Scientist: The target is the bacterial addiction module toxin RelE: MAKKYVVVITPSAQKDLNEIKSYFTNVLKTSSNSVFEKFLEQVRILKNHPFTYSVHQDPLLKLIGYRVIPIDNYLMFYVVRGNVVQIHRVLYAKRNYMLLLGFEK

The starting nanobody, numbered sequentially like the target, is: QVQLVESGGGLVQAGGSLRLSCAASGSTFSLFVMGWYRQAPGKERELVAAIRVGDGSTYYADSVKGRFTISRDNAKNTVYLQMNSLKPEDTAVYYCAAFDDLKGFAYWGQGTQVTVSS

Folding the sequences together gives this model.
Amino acid sequence: MAKKYVVVITPSAQKDLNEIKSYFTNVLKTSSNSVFEKFLEQVRILKNHPFTYSVHQDPLLKLIGYRVIPIDNYLMFYVVRGNVVQIHRVLYAKRNYMLLLGFEK
Amino acid sequence: QVQLVESGGGLVQAGGSLRLSCAASGSTFSLFVMGWYRQAPGKERELVAAIRVGDGSTYYADSVKGRFTISRDNAKNTVYLQMNSLKPEDTAVYYCAAFDDLKGFAYWGQGTQVTVSS
């Protein structure tokens, strides 16, 4: 039997996705459909293969259990908790994501 | 908003011991990953030790393994750093940090000074 995981988008990740959509609409004046289609494809893959990406090398992110998927210019941060995959953040790859996660001042 | 209060810093002779405490406000303590960073003058901040409160998993920097122990007291929403066999190189401001798993970001305390004299 194929192993299946439940994928959950946390409130923080949903906020990130809303900000990305708003950025495309309001600043770039273009559609975010392509980025969101790629995001949904990764969600589908995570339902069956959540361990394809290794845990992050930063010691604190490793203890949290963060794995990172690049999607265009964005990074999707997720953890596996039992049979649940929790998507925590979707952040622009060139930003200081350690600052955005609150680990820097 | 989570608030972190550090205590237990001070001046100690080399070879001595100190215990740092970090009390966290809020009902989500069991979901935190908590840890201690330190920063010496002119140095970058480094992670010293961390604990995932929910399952007790720990991390230690190589420079403190065997000398420092991180632990938790869920009844008091508090994490402790027991620092033994202290060396002058351990002199730094020690900062408590807590990562809220549900919110996906970290909170910081104000810091407590540890000074180890030779």
């Amino acid at each position: 039997m194929a192993k299946k995981y439940v994928v959950v988008i946390t409130p923080s990740a949903q906020k990130d996705l809303n900000e990305i959509k708003s950025y495309f609409t309001n600043v770039l004046k273009t559609s975010s459909n392509s980025v969101f289609e790629k995001f949904l494809e990764q969600v589908r893959i995570l339902k069956n293969h959540p361990f394809t990406y290794s845990v992050h090398q930063d010691p604190l992110l490793k203890l949290i259990g963060y794995r990172v998927i690049p999607i265009d210019n964005y990074l999707m941060f997720y953890v596996v908790r039992g049979n649940v995959v929790q998507i925590h953040r979707v952040l622009y790859a060139k930003r200081n994501y350690m600052l955005l996660l609150g680990f820097e001042k | 908003q989570v608030q972190l209060v550090e205590s237990g810093g001070g001046l100690v002779q080399a070879g001595g011991s100190l215990r740092l405490s970090c009390a966290a406000s809020g009902s989500t303590f069991s979901l935190f990953v908590m840890g201690w960073y330190r920063q010496a003058p002119g140095k970058e901040r480094e992670l010293v030790a961390a604990i995932r409160v929910g399952d007790g998993s720990t991390y230690y920097a190589d420079s403190v393994k065997g000398r420092f122990t991180i632990s938790r007291d869920n009844a008091k929403n508090t994490v402790y750093l027991q620092m033994n066999s202290l060396k002058p190189e351990d002199t730094a401001v020690y900062y408590c940090a807590a990562f809220d798993d549900l919110k996906g970001f970290a909170y910081w305390g104000q810091g407590t000074q540890v000074t180890v004299s030779s």

All structures and binding changes here are computed predictions, not observations.

Is there any binding benefit from Tyr59Gly?

Colleague: None; it's a predicted liability. In the binder's CDR2, Tyr59 rests against target Pro59. Glycine removes that ring and loosens the backbone, which may be why no reliable pose emerges.

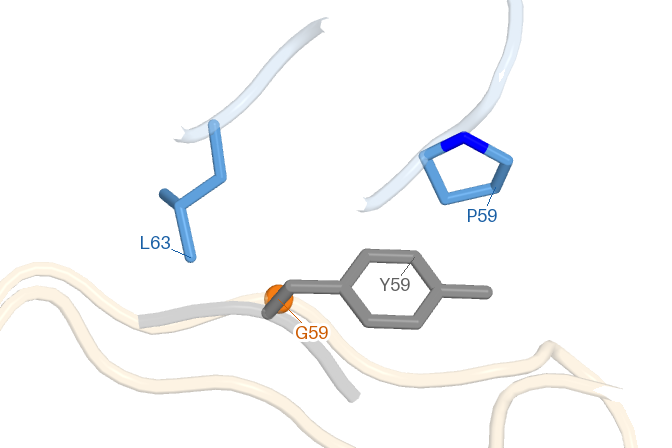
Tyr59Gly near target Pro59 and Leu63, with the old side chain gray, the replacement orange and target residues blue. These views use one predicted model apiece and draw its polar contacts as dashes; the text counts only contacts that most of the models share.

Scientist: Is Ala106Tyr, in CDR3, an upgrade or a downgrade?

Colleague: Neither; a predicted sideways move. Ala106 makes a backbone hydrogen bond with target Leu101 and touches target Gly102 and Phe103. Tyrosine keeps no lasting contact, and why that costs nothing is unclear.

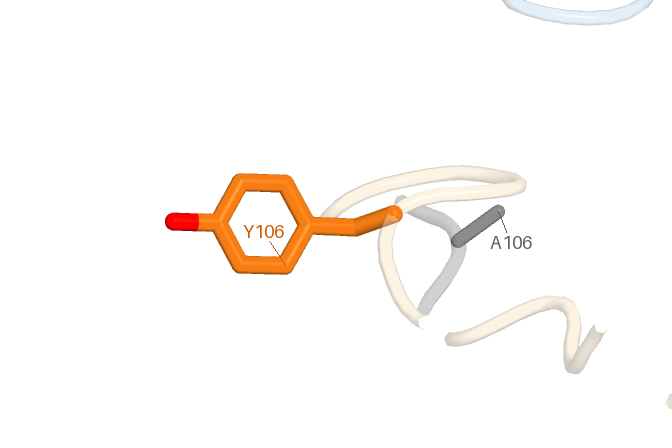
Ala106Tyr, with the old binder laid onto the new pose.

Scientist: Tell me plainly whether Ala106Thr helps or harms binding.

Colleague: Neither, really, by prediction. Threonine also gives up alanine's contacts. Meanwhile, binder Phe32 meets target Ile64 and Arg81, while binder Arg52 loses its hydrogen bond to Ile64 but escapes Arg81's like charge. These changes may cancel out. The starting design remains the incumbent.

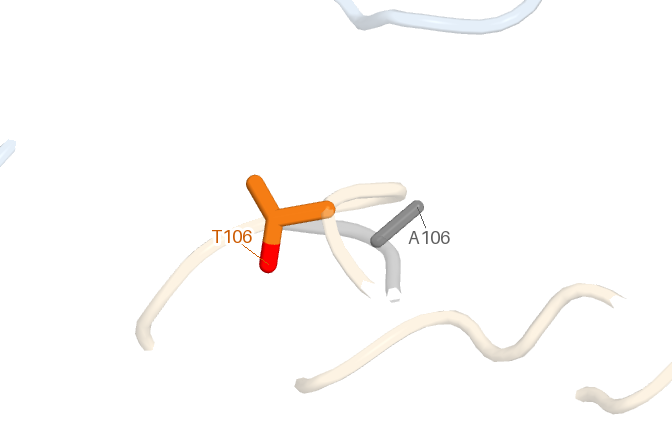
Ala106Thr, with the old binder laid onto the new pose.

Scientist: Any benefit from Leu102Ile, in CDR3?

Colleague: No predicted benefit, no harm. Leucine has no consistent partner, and its isomer only grazes target Thr10, so this side chain probably contributes little. Leucine stays.

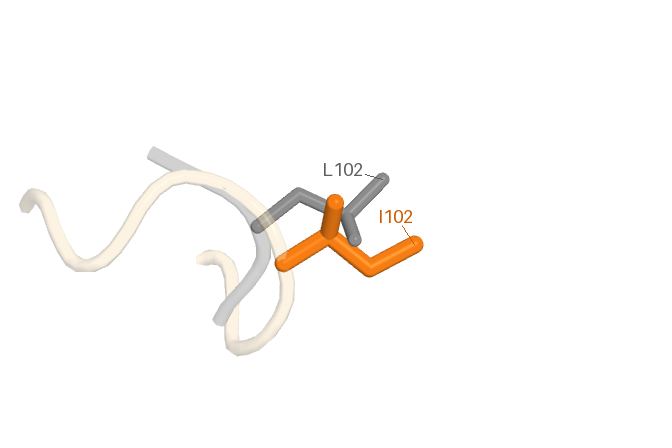
Close-up of Leu102Ile.

Scientist: Is Phe99Leu, in the same loop, an upgrade or a downgrade?

Colleague: A predicted upgrade, and the new incumbent. Phenylalanine lies against target Ile64, Tyr66 and Phe103. Of these, leucine keeps Ile64, while binder Tyr37 picks up Phe103. A smaller hydrophobic residue may let its neighbors settle better. Binder Phe32 and Arg52 change contacts just as they do with Ala106Thr, so that shift alone is a doubtful explanation.

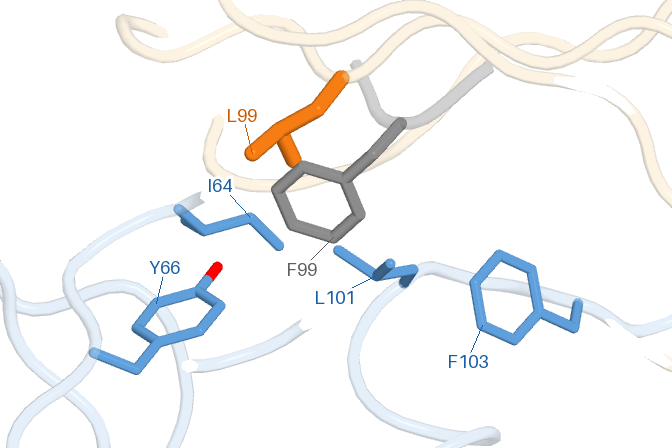
Phe99Leu beside target Ile64, Tyr66, Leu101 and Phe103.

Scientist: Does adding Phe105Thr help or harm?

Colleague: It helps predicted binding greatly, and is carried forward. This CDR3 phenylalanine only brushes target Ser12, whereas threonine sits against it and hydrogen-bonds to the backbone of target Leu100. A compact polar residue seems to suit that exposed backbone. Binder Lys103 gains a backbone hydrogen bond to target Thr10, though binder Gly104 loses one to Ser12, and binder Trp108 switches its hydrogen bond from target Gly102 to Leu101.

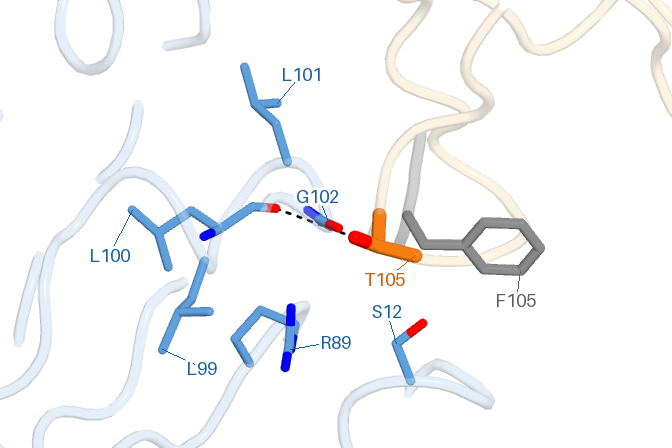
Phe105Thr among target Ser12, Arg89, Leu100 and Gly102.

Scientist: Any binding benefit from Leu99Arg?

Colleague: None; it's a large predicted liability. Leucine touches target Ile64 and Leu101. Arginine keeps Ile64, reaches target Tyr66 and Phe103, and hydrogen-bonds to Tyr66 and Leu101's backbone. But burying a charge among hydrophobic residues probably costs more than those bonds repay, and binder Lys103 loses its bond to target Thr10.

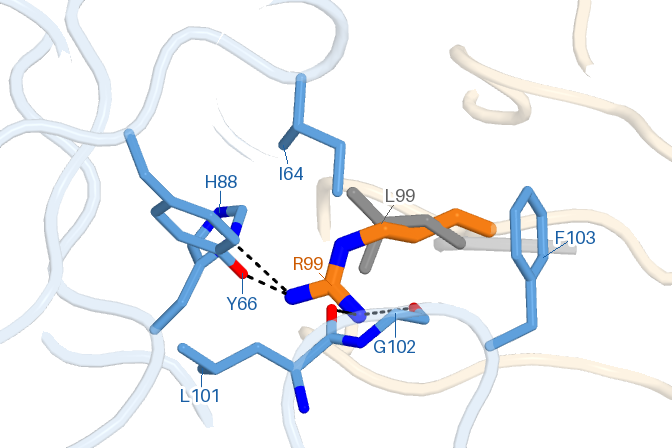
Leu99Arg among target Ile64, Tyr66, Leu101 and Phe103.

Scientist: Is the Thr105Tyr design an upgrade or a downgrade?

Colleague: A predicted downgrade. Tyrosine retains target Ser12 and reaches Glu104, but forfeits the hydrogen bond to target Leu100. Its hydroxyl presumably sits too far out to substitute for threonine's.

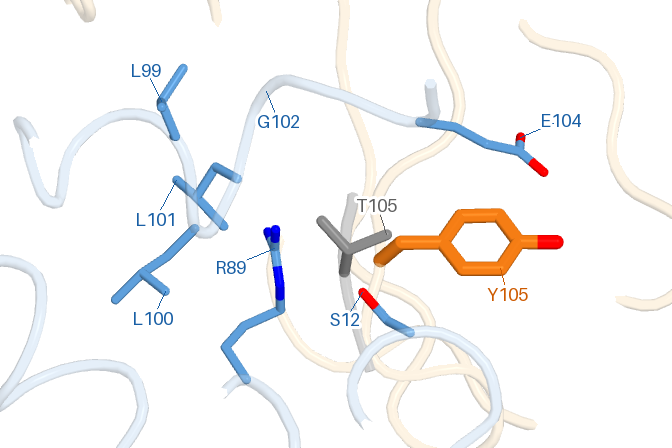
Thr105Tyr near target Ser12, Leu100 and Glu104.

Scientist: Plainly, does Phe32Thr in CDR1 help or harm?

Colleague: It's predicted to help, and joins the incumbent. Phenylalanine leans on target Ile64 and Arg81, while threonine scarcely reaches Arg81. Shedding the ring may improve the fit elsewhere: binder Leu99 meets target His88, binder Trp108 meets target Met98, and binder Ala106 gains a backbone hydrogen bond with target Leu101.

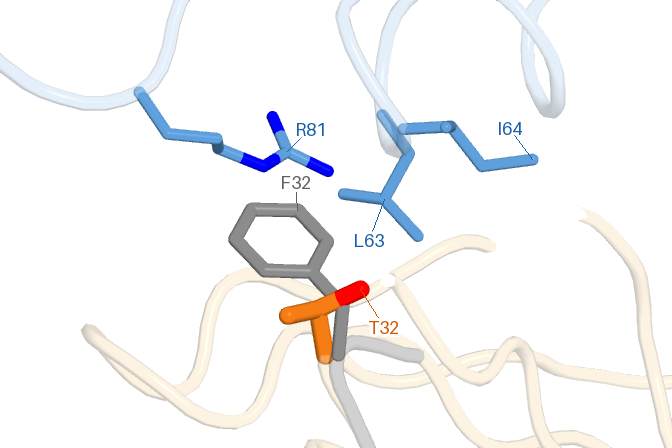
Phe32Thr beside target Leu63, Ile64 and Arg81.

Scientist: Does binding get any benefit from Gly104Ala?

Colleague: None; the predicted loss is large. This CDR3 glycine lightly touches target Thr10, Ser12, Tyr66, His88 and Arg89. Alanine presses on His88, which binder Leu99 no longer contacts, and framework residues Tyr37 and Arg45 lose target Met98. Even a methyl group seems to crowd this spot.

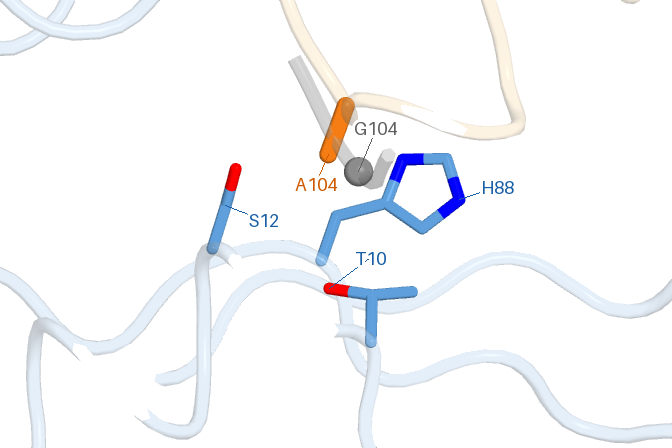
Gly104Ala near target Thr10, Ser12 and His88.

Scientist: With Thr32 now in the binder, is Leu99Arg an upgrade or a downgrade?

Colleague: Again a steep predicted downgrade. Leucine contacts target Ile64 and His88; arginine trades His88 for Tyr66 and forms the same hydrogen bonds as before. Binder Lys103 loses its bond to target Thr10, and binder Thr105 its bonds to target Arg89 and Leu100. The long, charged side chain apparently disturbs the loop in both backgrounds.

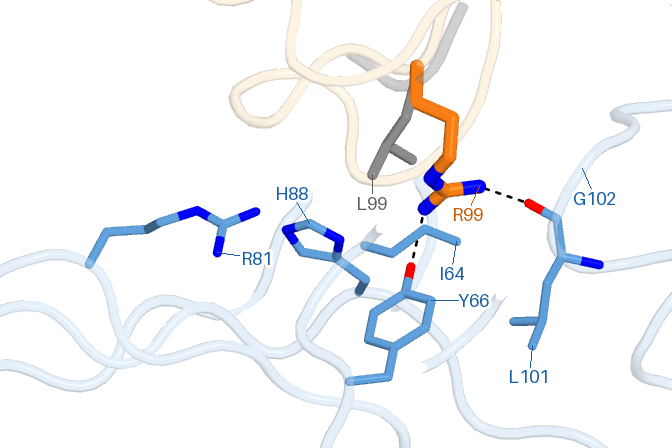
Leu99Arg among target Ile64, Tyr66, His88 and Leu101.

Scientist: Tell me whether Thr105Lys helps or harms.

Colleague: It harms predicted binding. In the incumbent, threonine touches target Ser12 and hydrogen-bonds to target Arg89 and the backbones of Leu100 and Gly102. Lysine merely skims Ser12. As with tyrosine, lost hydrogen bonding is the likely cause, and a positive charge near Arg89 may add to it.

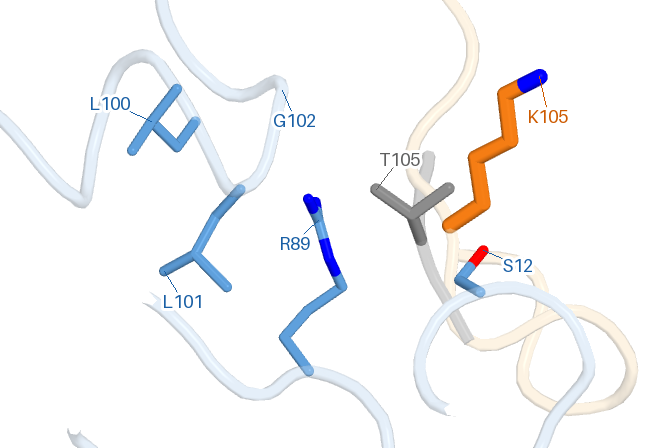
Thr105Lys near target Ser12, Arg89, Leu100 and Gly102.

Scientist: Any benefit from the CDR1 replacement Val33Ser?

Colleague: None; it's a severe predicted liability. Valine nestles against Leu63 and Ile64 on a target helix. With serine, the binder cannot be placed confidently, plausibly because a small polar group covers that greasy surface poorly.

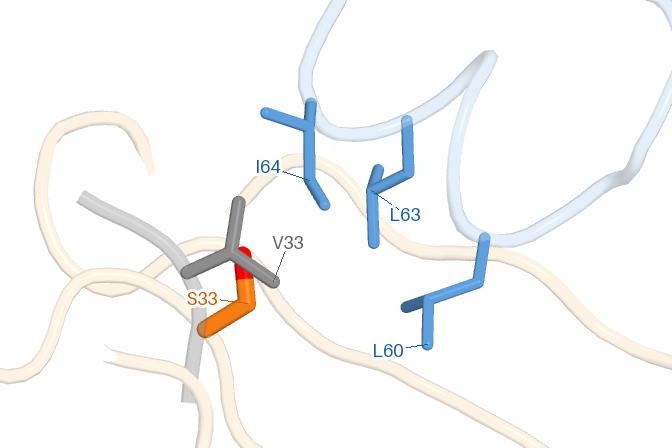
Val33Ser beside target Leu60, Leu63 and Ile64.

Scientist: And Ala50Val in CDR2: upgrade or downgrade?

Colleague: A large predicted downgrade. Alanine just grazes target Leu60 and Leu63, and valine contacts both more fully. However, binder Leu47 loses Leu60, binder Arg45 loses target Met98, and binder Thr105 no longer rests on target Ser12. The extra bulk may wedge the surfaces apart.

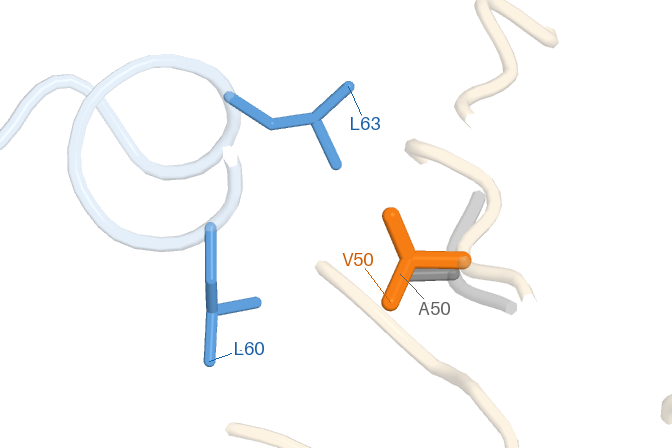
Ala50Val beside target Leu60 and Leu63.

Scientist: Does Gly104Gln help or harm binding?

Colleague: It's predicted to harm it greatly. In place of glycine's light contacts, glutamine hydrogen-bonds to target Tyr66 and Arg89. But the binder shifts, and its Tyr37 and Arg45 lose target Met98. Together with alanine, this suggests there is little room for a side chain.

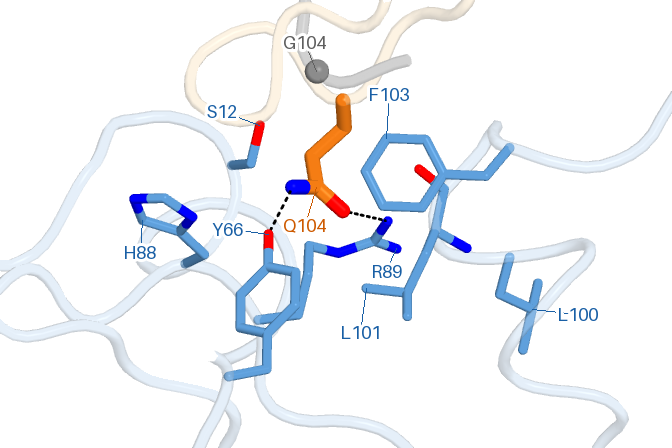
Gly104Gln near target Tyr66, His88 and Arg89, with the old binder laid onto the new pose.

Scientist: Any binding benefit from Ala50Tyr?

Colleague: None; it's a major predicted liability. Where alanine hardly touches the helix, tyrosine lies against target Leu60 and Phe103. Yet binder Val33 loses target Leu63, and binder Tyr37 and Arg45 lose target Met98. As with valine, added bulk seems to displace neighboring contacts.

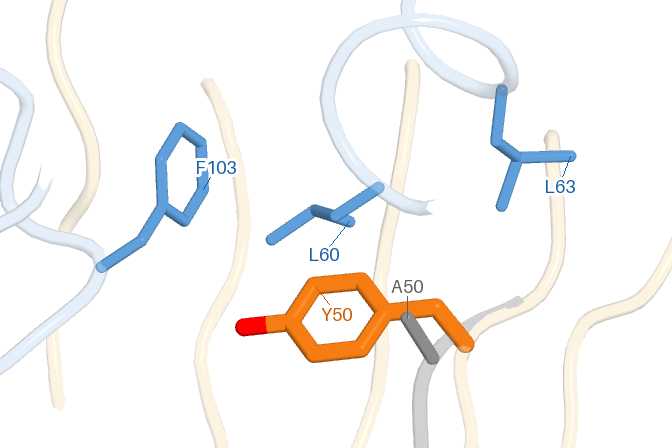
Ala50Tyr beside target Leu60, Leu63 and Phe103.

Scientist: Which design comes out best overall?

Colleague: The one carrying Phe32Thr, Phe99Leu and Phe105Thr. It is predicted to bind far better than the start, with a confidently modelled interface: QVQLVESGGGLVQAGGSLRLSCAASGSTFSLTVMGWYRQAPGKERELVAAIRVGDGSTYYADSVKGRFTISRDNAKNTVYLQMNSLKPEDTAVYYCAALDDLKGTAYWGQGTQVTVSS

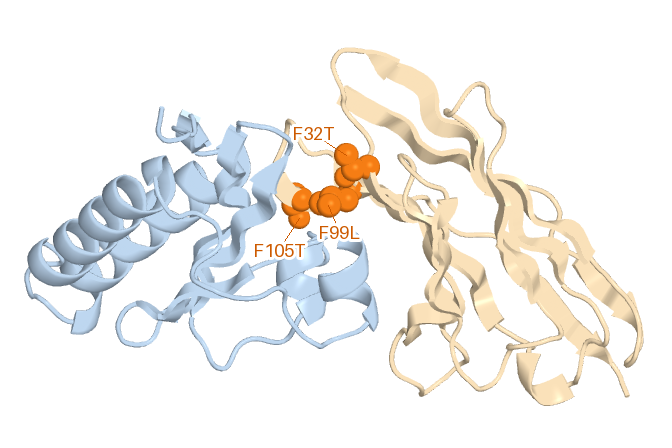
The final complex, with the target pale blue, the binder pale orange and the replaced side chains as orange spheres.

Scientist: So what does this target want from a binder?

Colleague: The predictions favor hydrophobic cover for the target's Pro59, Leu60, Leu63 and Ile64, supplied by binder Tyr59, Leu47, Val33 and a moderately sized Leu99. Framework Tyr37, Arg45 and Trp108 together cover target Met98 and Phe103, and binder Asp101 forms a salt bridge with target Arg81, though no replacement tests those positions.

At binder position 105, they favor a short hydrogen-bonding residue, threonine, facing target Arg89 and nearby backbone. Binder Lys103 and Ala106 add backbone hydrogen bonds, although position 106 tolerates both replacements tried. Small residues fare best at three other binder positions: threonine at 32, alanine at 50 and glycine at 104.

They disfavor arginine at 99, long side chains at 105, added bulk at 50 or 104, and stripping hydrophobic surface from 33 or 59. New local contacts often come at the expense of others, so judge each replacement across the whole interface.